The target is an HTH merR-type domain-containing protein from Lactobacillaceae.

Target sequence: MMNLLYQPNVTGGQAKLDKNQLMRIGAFAKAANVTIRTVRYYLECGLLPPEKRNENNQRIFNDEDLHWITNLHYLREAGMSIVELQHYTTLVREGDSSLPQRIELMREQRKRVIASIADKQEQLKVIDHKLERYLAGDSAVM

Starting nanobody, numbered sequentially: QVQLVESGGGLVQAEGSLRLSCLVSGDVPFIGIMGWYRQAPGKQREFVARIIGDDDTDYADSVRGRFTISKDNSKKTLYLQMGSLQPEDTAVYYCRLLFLLDYWGQGTQVTVSS

Co-folded model of the target and the binder:
């Protein structure tokens, strides 16, 4: 049985330019489940690796870029600001030496998400109470 | 637990056909890049086919026109229909799902006899 740690060869650098493993911006955005506008915005903010281009001067993206943007966007949707993502991106590029700082960054983000969940749970309680009153026939409740 | 489980491999005569399946189970969305890779003994793993979304497919030149990738979203299953098989198609075939995380199956052996 093959070990799950077995990885495919990285495409890039000197290995080859296999067009079947590269994506133009439309396919890349679709694969990342974001809009093309979001991809362009992240490029402009320095949140994606330096852009690569094919022989027709079209922007191209690889699997590593996809993995990166999906994780980055998830952090954005969870509440990280663009400035915080820029800082995070810089830390990741520094490699293992920045791991303690990245851990602290994620701990702070975790606290924010937990607080947001608590707020949503309270909002749900209000809605549930209104439903209970209405289902019991109390049409005068606000 | 997320798992990708391939099936449908086996021994087949040259010019034969096989259909590989990859069932994606666990708490993972069935989105992103899904694809098939293969590795013959002593060689590097190579790209075979990919599908992005429901209809954006692409293939390695060596299999284009002979292999067809497809999926069934309701069954969370990825397929590879392999036709006109040749001995050089002999390899372990892996399915892959790439989105937030990079998931790989354990592989299924395809052996094409001459």
């Amino acid at each position: 049985m093959m070990n799950l740690l077995y990885q495919p060869n990285v495409t890039g650098g000197q290995a080859k330019l296999d067009k079947n493993q590269l994506m133009r911006i439309g396919a890349f955005a679709k694969a990342a489940n974001v809009t093309i506008r979001t991809v362009r915005y992240y490029l402009e903010c320095g949140l994606l690796p330096p852009e690569k281009r094919n022989e027709n001067n079209q922007r191209i993206f690889n699997d590593e870029d996809l993995h990166w943007i999906t994780n980055l966007h998830y952090l954005r949707e969870a509440g990280m600001s663009i400035v915080e993502l820029q800082h995070y991106t810089t830390l990741v590029r520094e490699g293992d030496s920045s791991l303690p700082q990245r851990i602290e960054l994620m701990r702070e983000q975790r606290k924010r998400v937990i607080a947001s969940i608590a707020d949503k749970q309270e909002q749900l309680k209000v809605i549930d109470h209104k439903l209970e009153r209405y289902l019991a026939g109390d049409s005068a409740v606000m | 637990q997320v798992q990708l489980v391939e099936s449908g491999g086996g021994l087949v005569q040259a010019e034969g056909s096989l259909r590989l399946s990859c069932l994606v189970s666990g708490d993972v969305p069935f989105i992103g890049i899904m694809g098939w890779y293969r590795q013959a003994p002593g060689k590097q793993r190579e790209f075979v086919a990919r599908i992005i979304g429901d209809d954006d497919t692409d293939y390695a030149d060596s299999v284009r026109g002979r292999f067809t990738i497809s999926k069934d979203n309701s069954k969370k299953t990825l397929y590879l229909q392999m036709g006109s098989l040749q001995p050089e198609d002999t390899a372990v075939y892996y399915c892959r799902l790439l989105f937030l995380l990079d998931y790989w199956g354990q592989g299924t052996q395809v052996t094409v006899s001459s």

All structures and binding effects here are computational predictions, not measurements.

## Asp102Tyr

The starting nanobody is the first template, the design to beat. Its Asp102, in CDR3, has no consistent contact with the target. So here's the deal with the Asp102Tyr variant: it is predicted to bind worse. No reliable binding arrangement emerges, and the contacts don't explain why.

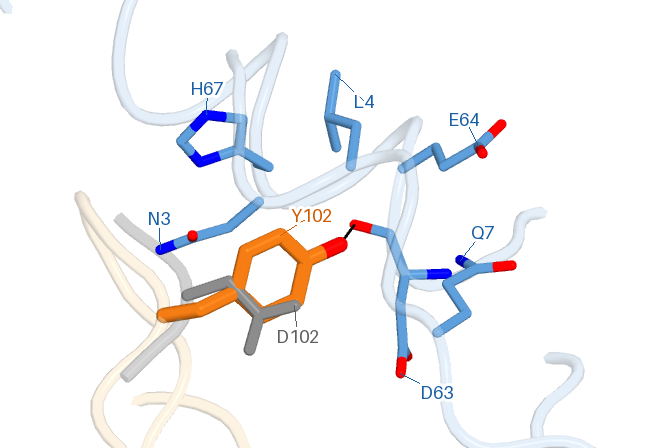
Asp102Tyr near target Gln7, Asp63 and His67, with the old side chain gray, the new one orange and target residues blue. These views use one predicted model apiece and draw its polar contacts as dashes; the text goes by what most predictions agree on, which may be fewer bonds.

## Ile52Tyr

Binder Ile52, in CDR2, rests against target Met23, Lys30 and Ala31. Ile52Tyr strongly disfavors predicted binding. The variant has no dependable placement, probably because a long aromatic ring overfills a spot suited to a compact aliphatic group.

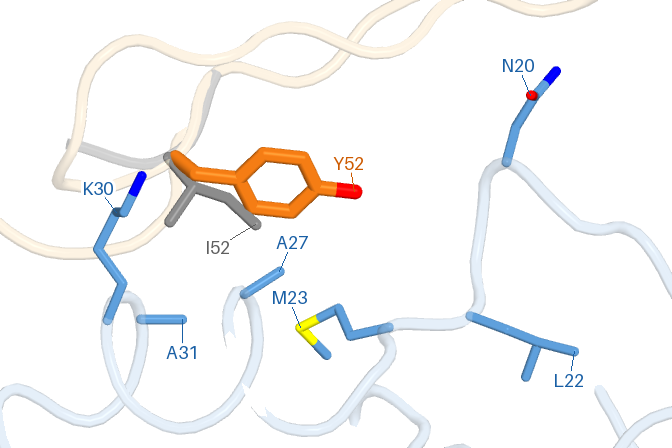
Ile52Tyr overlaid on the template's pose, with target Met23, Lys30 and Ala31.

## Arg50Ser

Arg50, in the binder's CDR2, hydrogen-bonds to the backbone of target Asn20 and Leu22. Quick pass on Arg50Ser: it seems to hurt predicted binding badly. The model cannot settle on a complex. Serine is likely too short to reach those backbone groups.

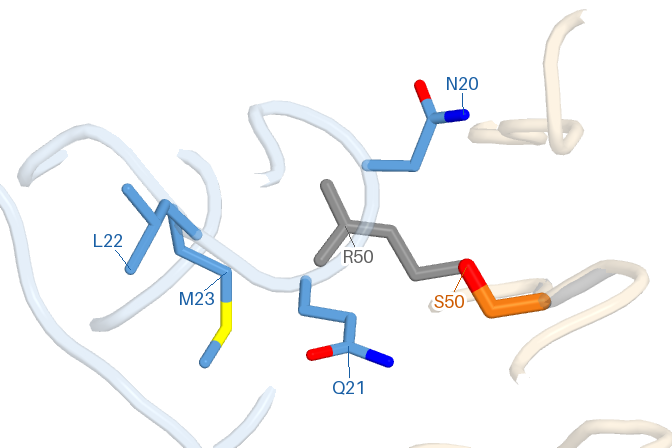
Arg50Ser overlaid on the template's pose, with target Asn20 and Leu22.

## Asp58Lys

Binder Asp58, also in CDR2, lies against target Asn20. The deal with Asp58Lys is that modelled binding gets much worse. Its position on the target becomes uncertain. A long, positive side chain may fit poorly here, with target Lys19 nearby.

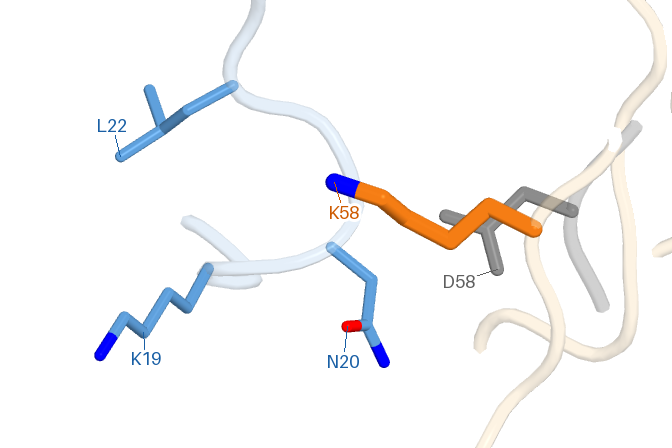
Asp58Lys with target Lys19, Asn20 and Leu22.

## Gly32Thr

Gly32, in the binder's CDR1, only grazes target Ala31. Substituting threonine heavily disfavors computed binding. No convincing complex forms. A side chain may crowd this spot, or the loop may need backbone angles that glycine adopts most easily.

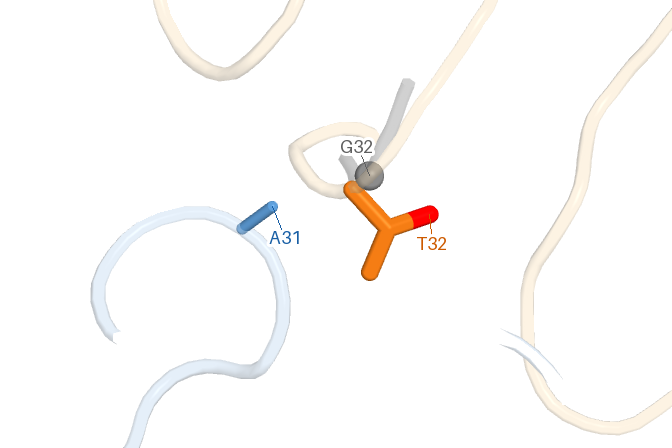
Gly32Thr beside target Ala31.

## Arg50Phe

Arg50Phe puts a ring in place of the binder arginine that bonds to the backbone of target Asn20 and Leu22. Quick read: predicted binding suffers greatly. As with serine, the docking is unreliable. Phenylalanine has bulk but no side-chain hydrogen-bond donor, which suggests that arginine's reach and donors matter together.

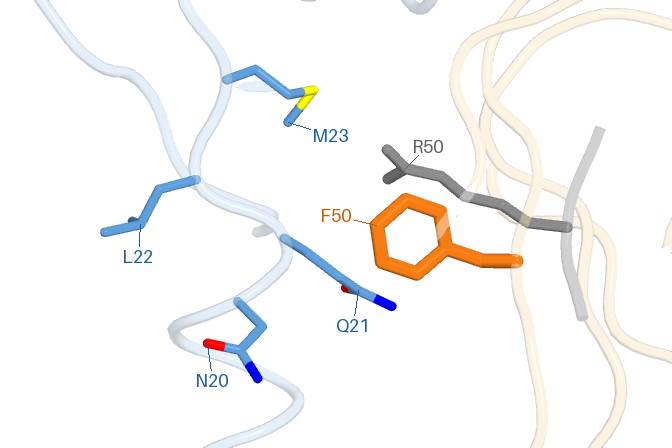
Arg50Phe with target Asn20, Gln21 and Leu22.

## Gly53Arg

Binder Gly53, in CDR2, just brushes target Lys30. Here's the deal with Gly53Arg: it is expected to bind far worse. The model finds no trustworthy orientation. Arginine adds bulk and positive charge near the target's lysine, and either could be responsible.

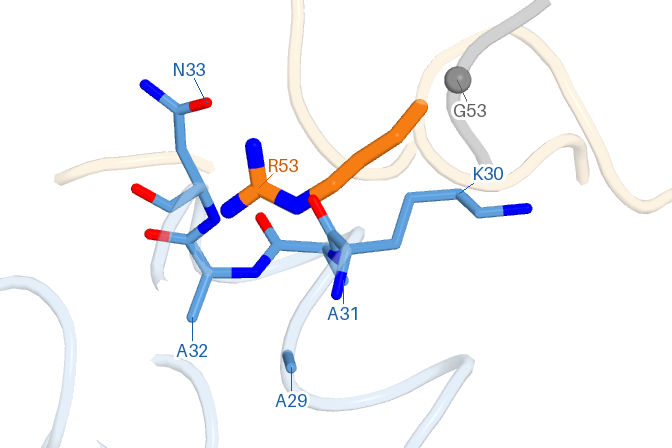
Gly53Arg overlaid on the template's pose, with target Lys30, Ala31 and Asn33.

## Phe99Ile

The binder's CDR3 residue Phe99 sits against target Ala32, Asn33 and Thr70, and its backbone hydrogen-bonds to Thr70. Phe99Ile sharply disfavors predicted binding. The complex is left ill-defined. Isoleucine is hydrophobic too, but probably cannot cover the surface that the flat ring spans.

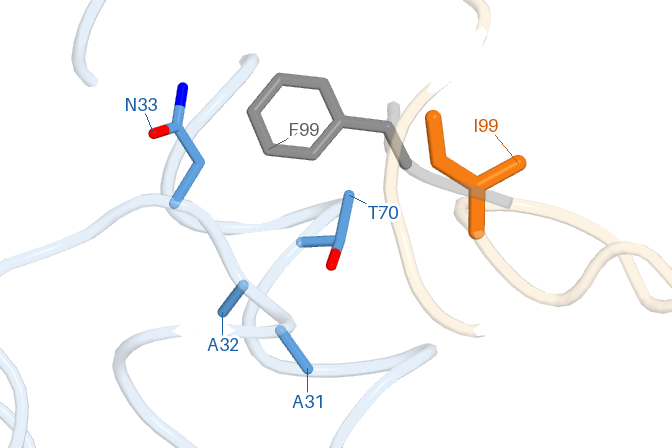
Phe99Ile with target Ala32, Asn33 and Thr70.

## Gly32Asp

Gly32Asp adds an acidic side chain where the binder's CDR1 lightly touches target Ala31. Quick pass: it seems very damaging to modelled binding. No clear binding mode appears. Neutral threonine does the same, so losing glycine is a likelier cause than gaining charge.

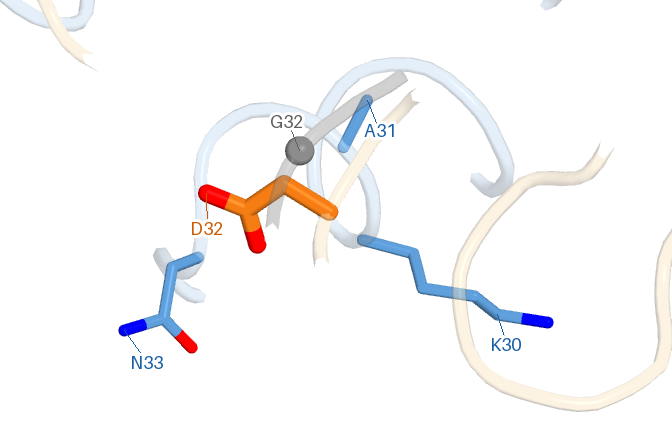
Gly32Asp overlaid on the template's pose, with target Lys30, Ala31 and Asn33.

## Ile33Leu

Binder Ile33, in CDR1, contacts target Met23, Ala31 and Leu66. So here's the deal with Ile33Leu: it is predicted to bind better, and it becomes the template. Leu33 keeps Met23 and Leu66 but gives up Ala31, so added contacts don't explain the gain. Leucine branches farther from the backbone, which may fit these two hydrophobic side chains more comfortably.

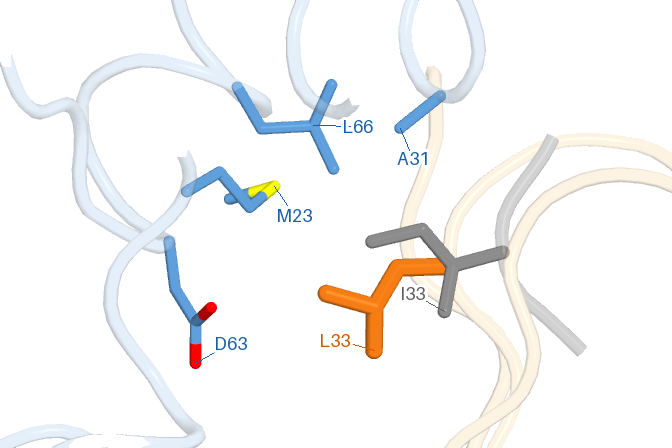
Ile33Leu with target Met23, Ala31 and Leu66.

## Asp55Trp

Asp55, in the binder's CDR2, makes only glancing contact with target Lys30. On the Leu33 template, Asp55Trp disfavors computed binding. Tryptophan also just skims Lys30, while neighboring binder Asp56 loses its salt bridge to that lysine. The substitution apparently disturbs a useful charge pair and offers little in return.

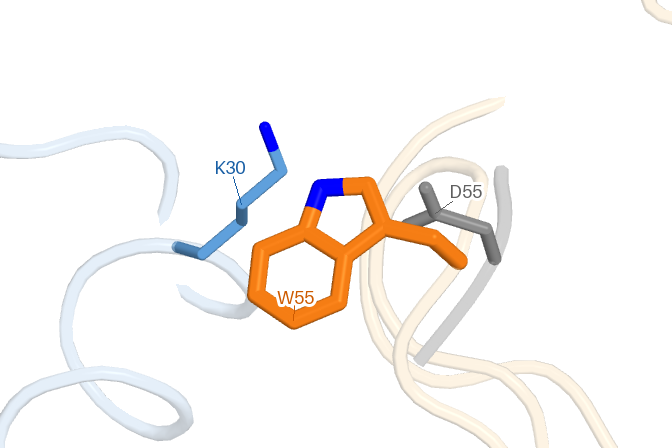
Asp55Trp beside target Lys30.

## Gly32Asp with Leu33

Binder Gly32 still only grazes target Ala31, and Gly32Asp is now tried next to Leu33. Quick read: predicted binding drops steeply against the template. Again there is no credible placement, so the apparent need for glycine holds with either neighbor.

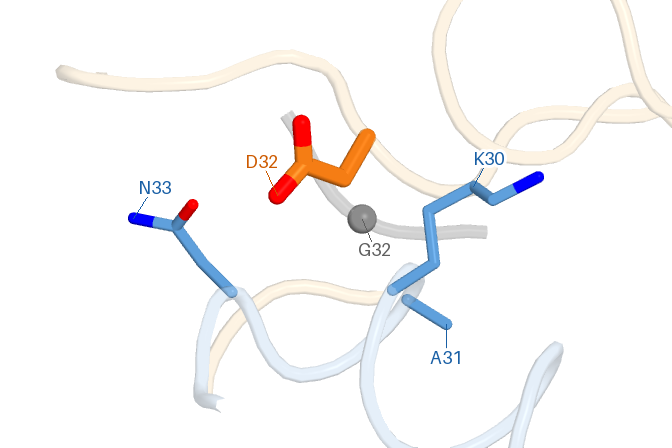
Gly32Asp overlaid on the Leu33 template's pose, with target Lys30, Ala31 and Asn33.

## Arg96His

Binder Arg96, in CDR3, forms a salt bridge with target Asp63. The deal with Arg96His is much worse modelled binding. His96 keeps no consistent contact with the target. Histidine is shorter and mostly uncharged at neutral pH, which likely makes it a poor partner for Asp63.

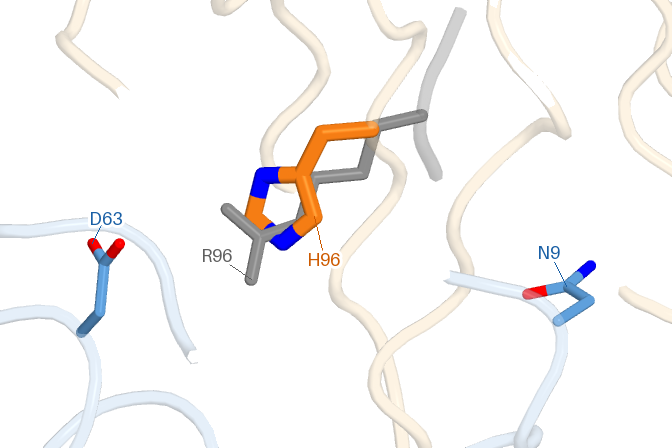
Arg96His with target Asn9 and Asp63.

## Arg96Thr

Arg96Thr puts a small, neutral residue in place of the binder's salt-bridge partner for target Asp63. This substitution strongly disfavors predicted binding. The model cannot place the variant with any certainty. Together with histidine, this suggests that polarity is not enough and the position needs a long, positive side chain.

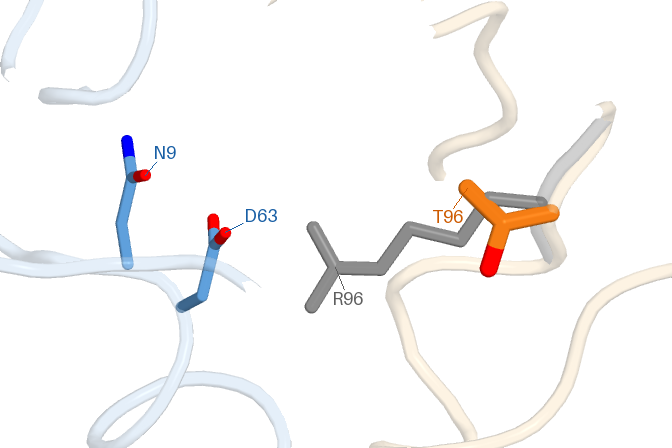
Arg96Thr overlaid on the template's pose, with target Asn9 and Asp63.

## Asp58Thr

Asp58Thr changes the binder's CDR2 residue that leans on target Asn20. Quick pass: it seems to help predicted binding, and it joins Leu33 in the template. Thr58 still touches Asn20. Binder Asp61 gains a hydrogen bond to Asn20, while binder Arg50 loses its bond to that residue's backbone.

The benefit may come from this rearrangement. Given the lysine result, a short, neutral side chain seems to suit the spot better than either charged one.

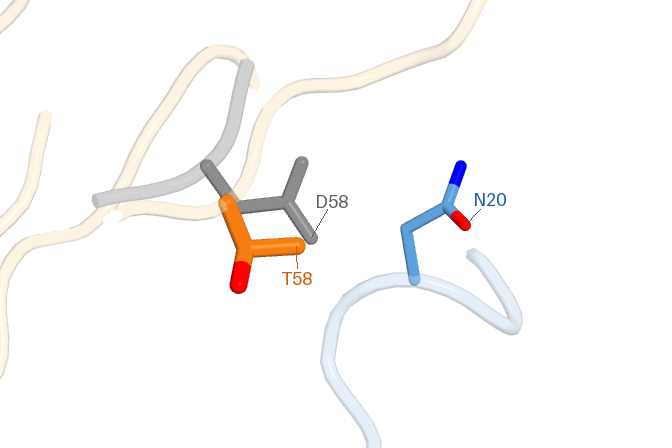
Asp58Thr beside target Asn20.

## Leu33Val

Binder Leu33 nestles against target Met23 and Leu66. So here's the deal with Leu33Val: it is predicted to bind worse, and the template keeps leucine. Valine touches the same two residues, but the nanobody shifts. Binder Phe47 leaves target Gln21, Asp56 loses its salt bridge to target Lys30, and Tyr59 loses its backbone hydrogen bond to target Asn20.

The shorter side chain may keep its contacts only by moving the whole binder. Valine and isoleucine both branch close to the backbone and both trail leucine, so shape probably matters too.

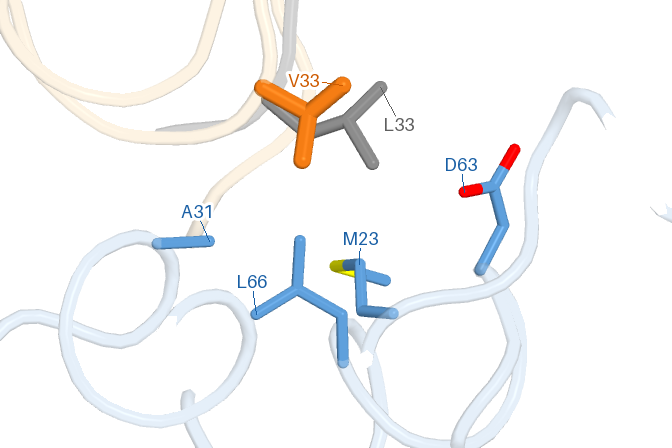
Leu33Val with target Met23, Ala31 and Leu66.

## The resulting design

The best design carries Ile33Leu and Asp58Thr. It is predicted to bind far better than the starting nanobody, though confidence in its modelled interface is only moderate.

Final sequence: QVQLVESGGGLVQAEGSLRLSCLVSGDVPFIGLMGWYRQAPGKQREFVARIIGDDDTTYADSVRGRFTISKDNSKKTLYLQMGSLQPEDTAVYYCRLLFLLDYWGQGTQVTVSS

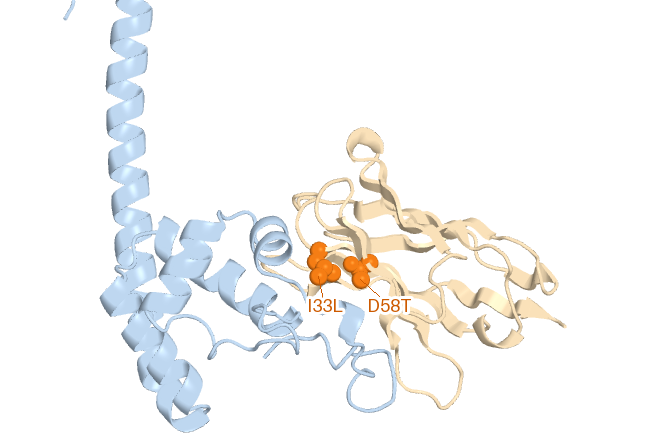
The whole final complex, with the target pale blue, the binder pale orange and the substituted side chains as orange spheres.

## What this target wants

The predictions favor a hydrophobic center: binder Leu33 against target Met23 and Leu66, a compact Ile52 against target Met23, Ala27, Lys30 and Ala31, and an aromatic Phe99 across target Ala32, Asn33 and Thr70. Binder Leu98 and Leu100 extend the contact along the target helix from Asp63 to Tyr74, though neither is varied here.

Around that center, they favor arginine at binder position 96 for target Asp63, an acid at 56 for target Lys30, and arginine at 50 to hydrogen-bond with the target backbone at Gln21 and Leu22. Target Asn20 is best served by a short, neutral threonine at binder position 58, alongside hydrogen bonds from the binder's Tyr59 backbone and Asp61.

They argue against replacing binder Gly32, Arg50 or Arg96, adding bulky aromatics at 52, 55 or 102, putting long positive side chains at 53 or 58, and shrinking Leu33 or Phe99. Light contact does not mean spare room: the gains in predicted binding here come from modest changes to residues already resting on the target.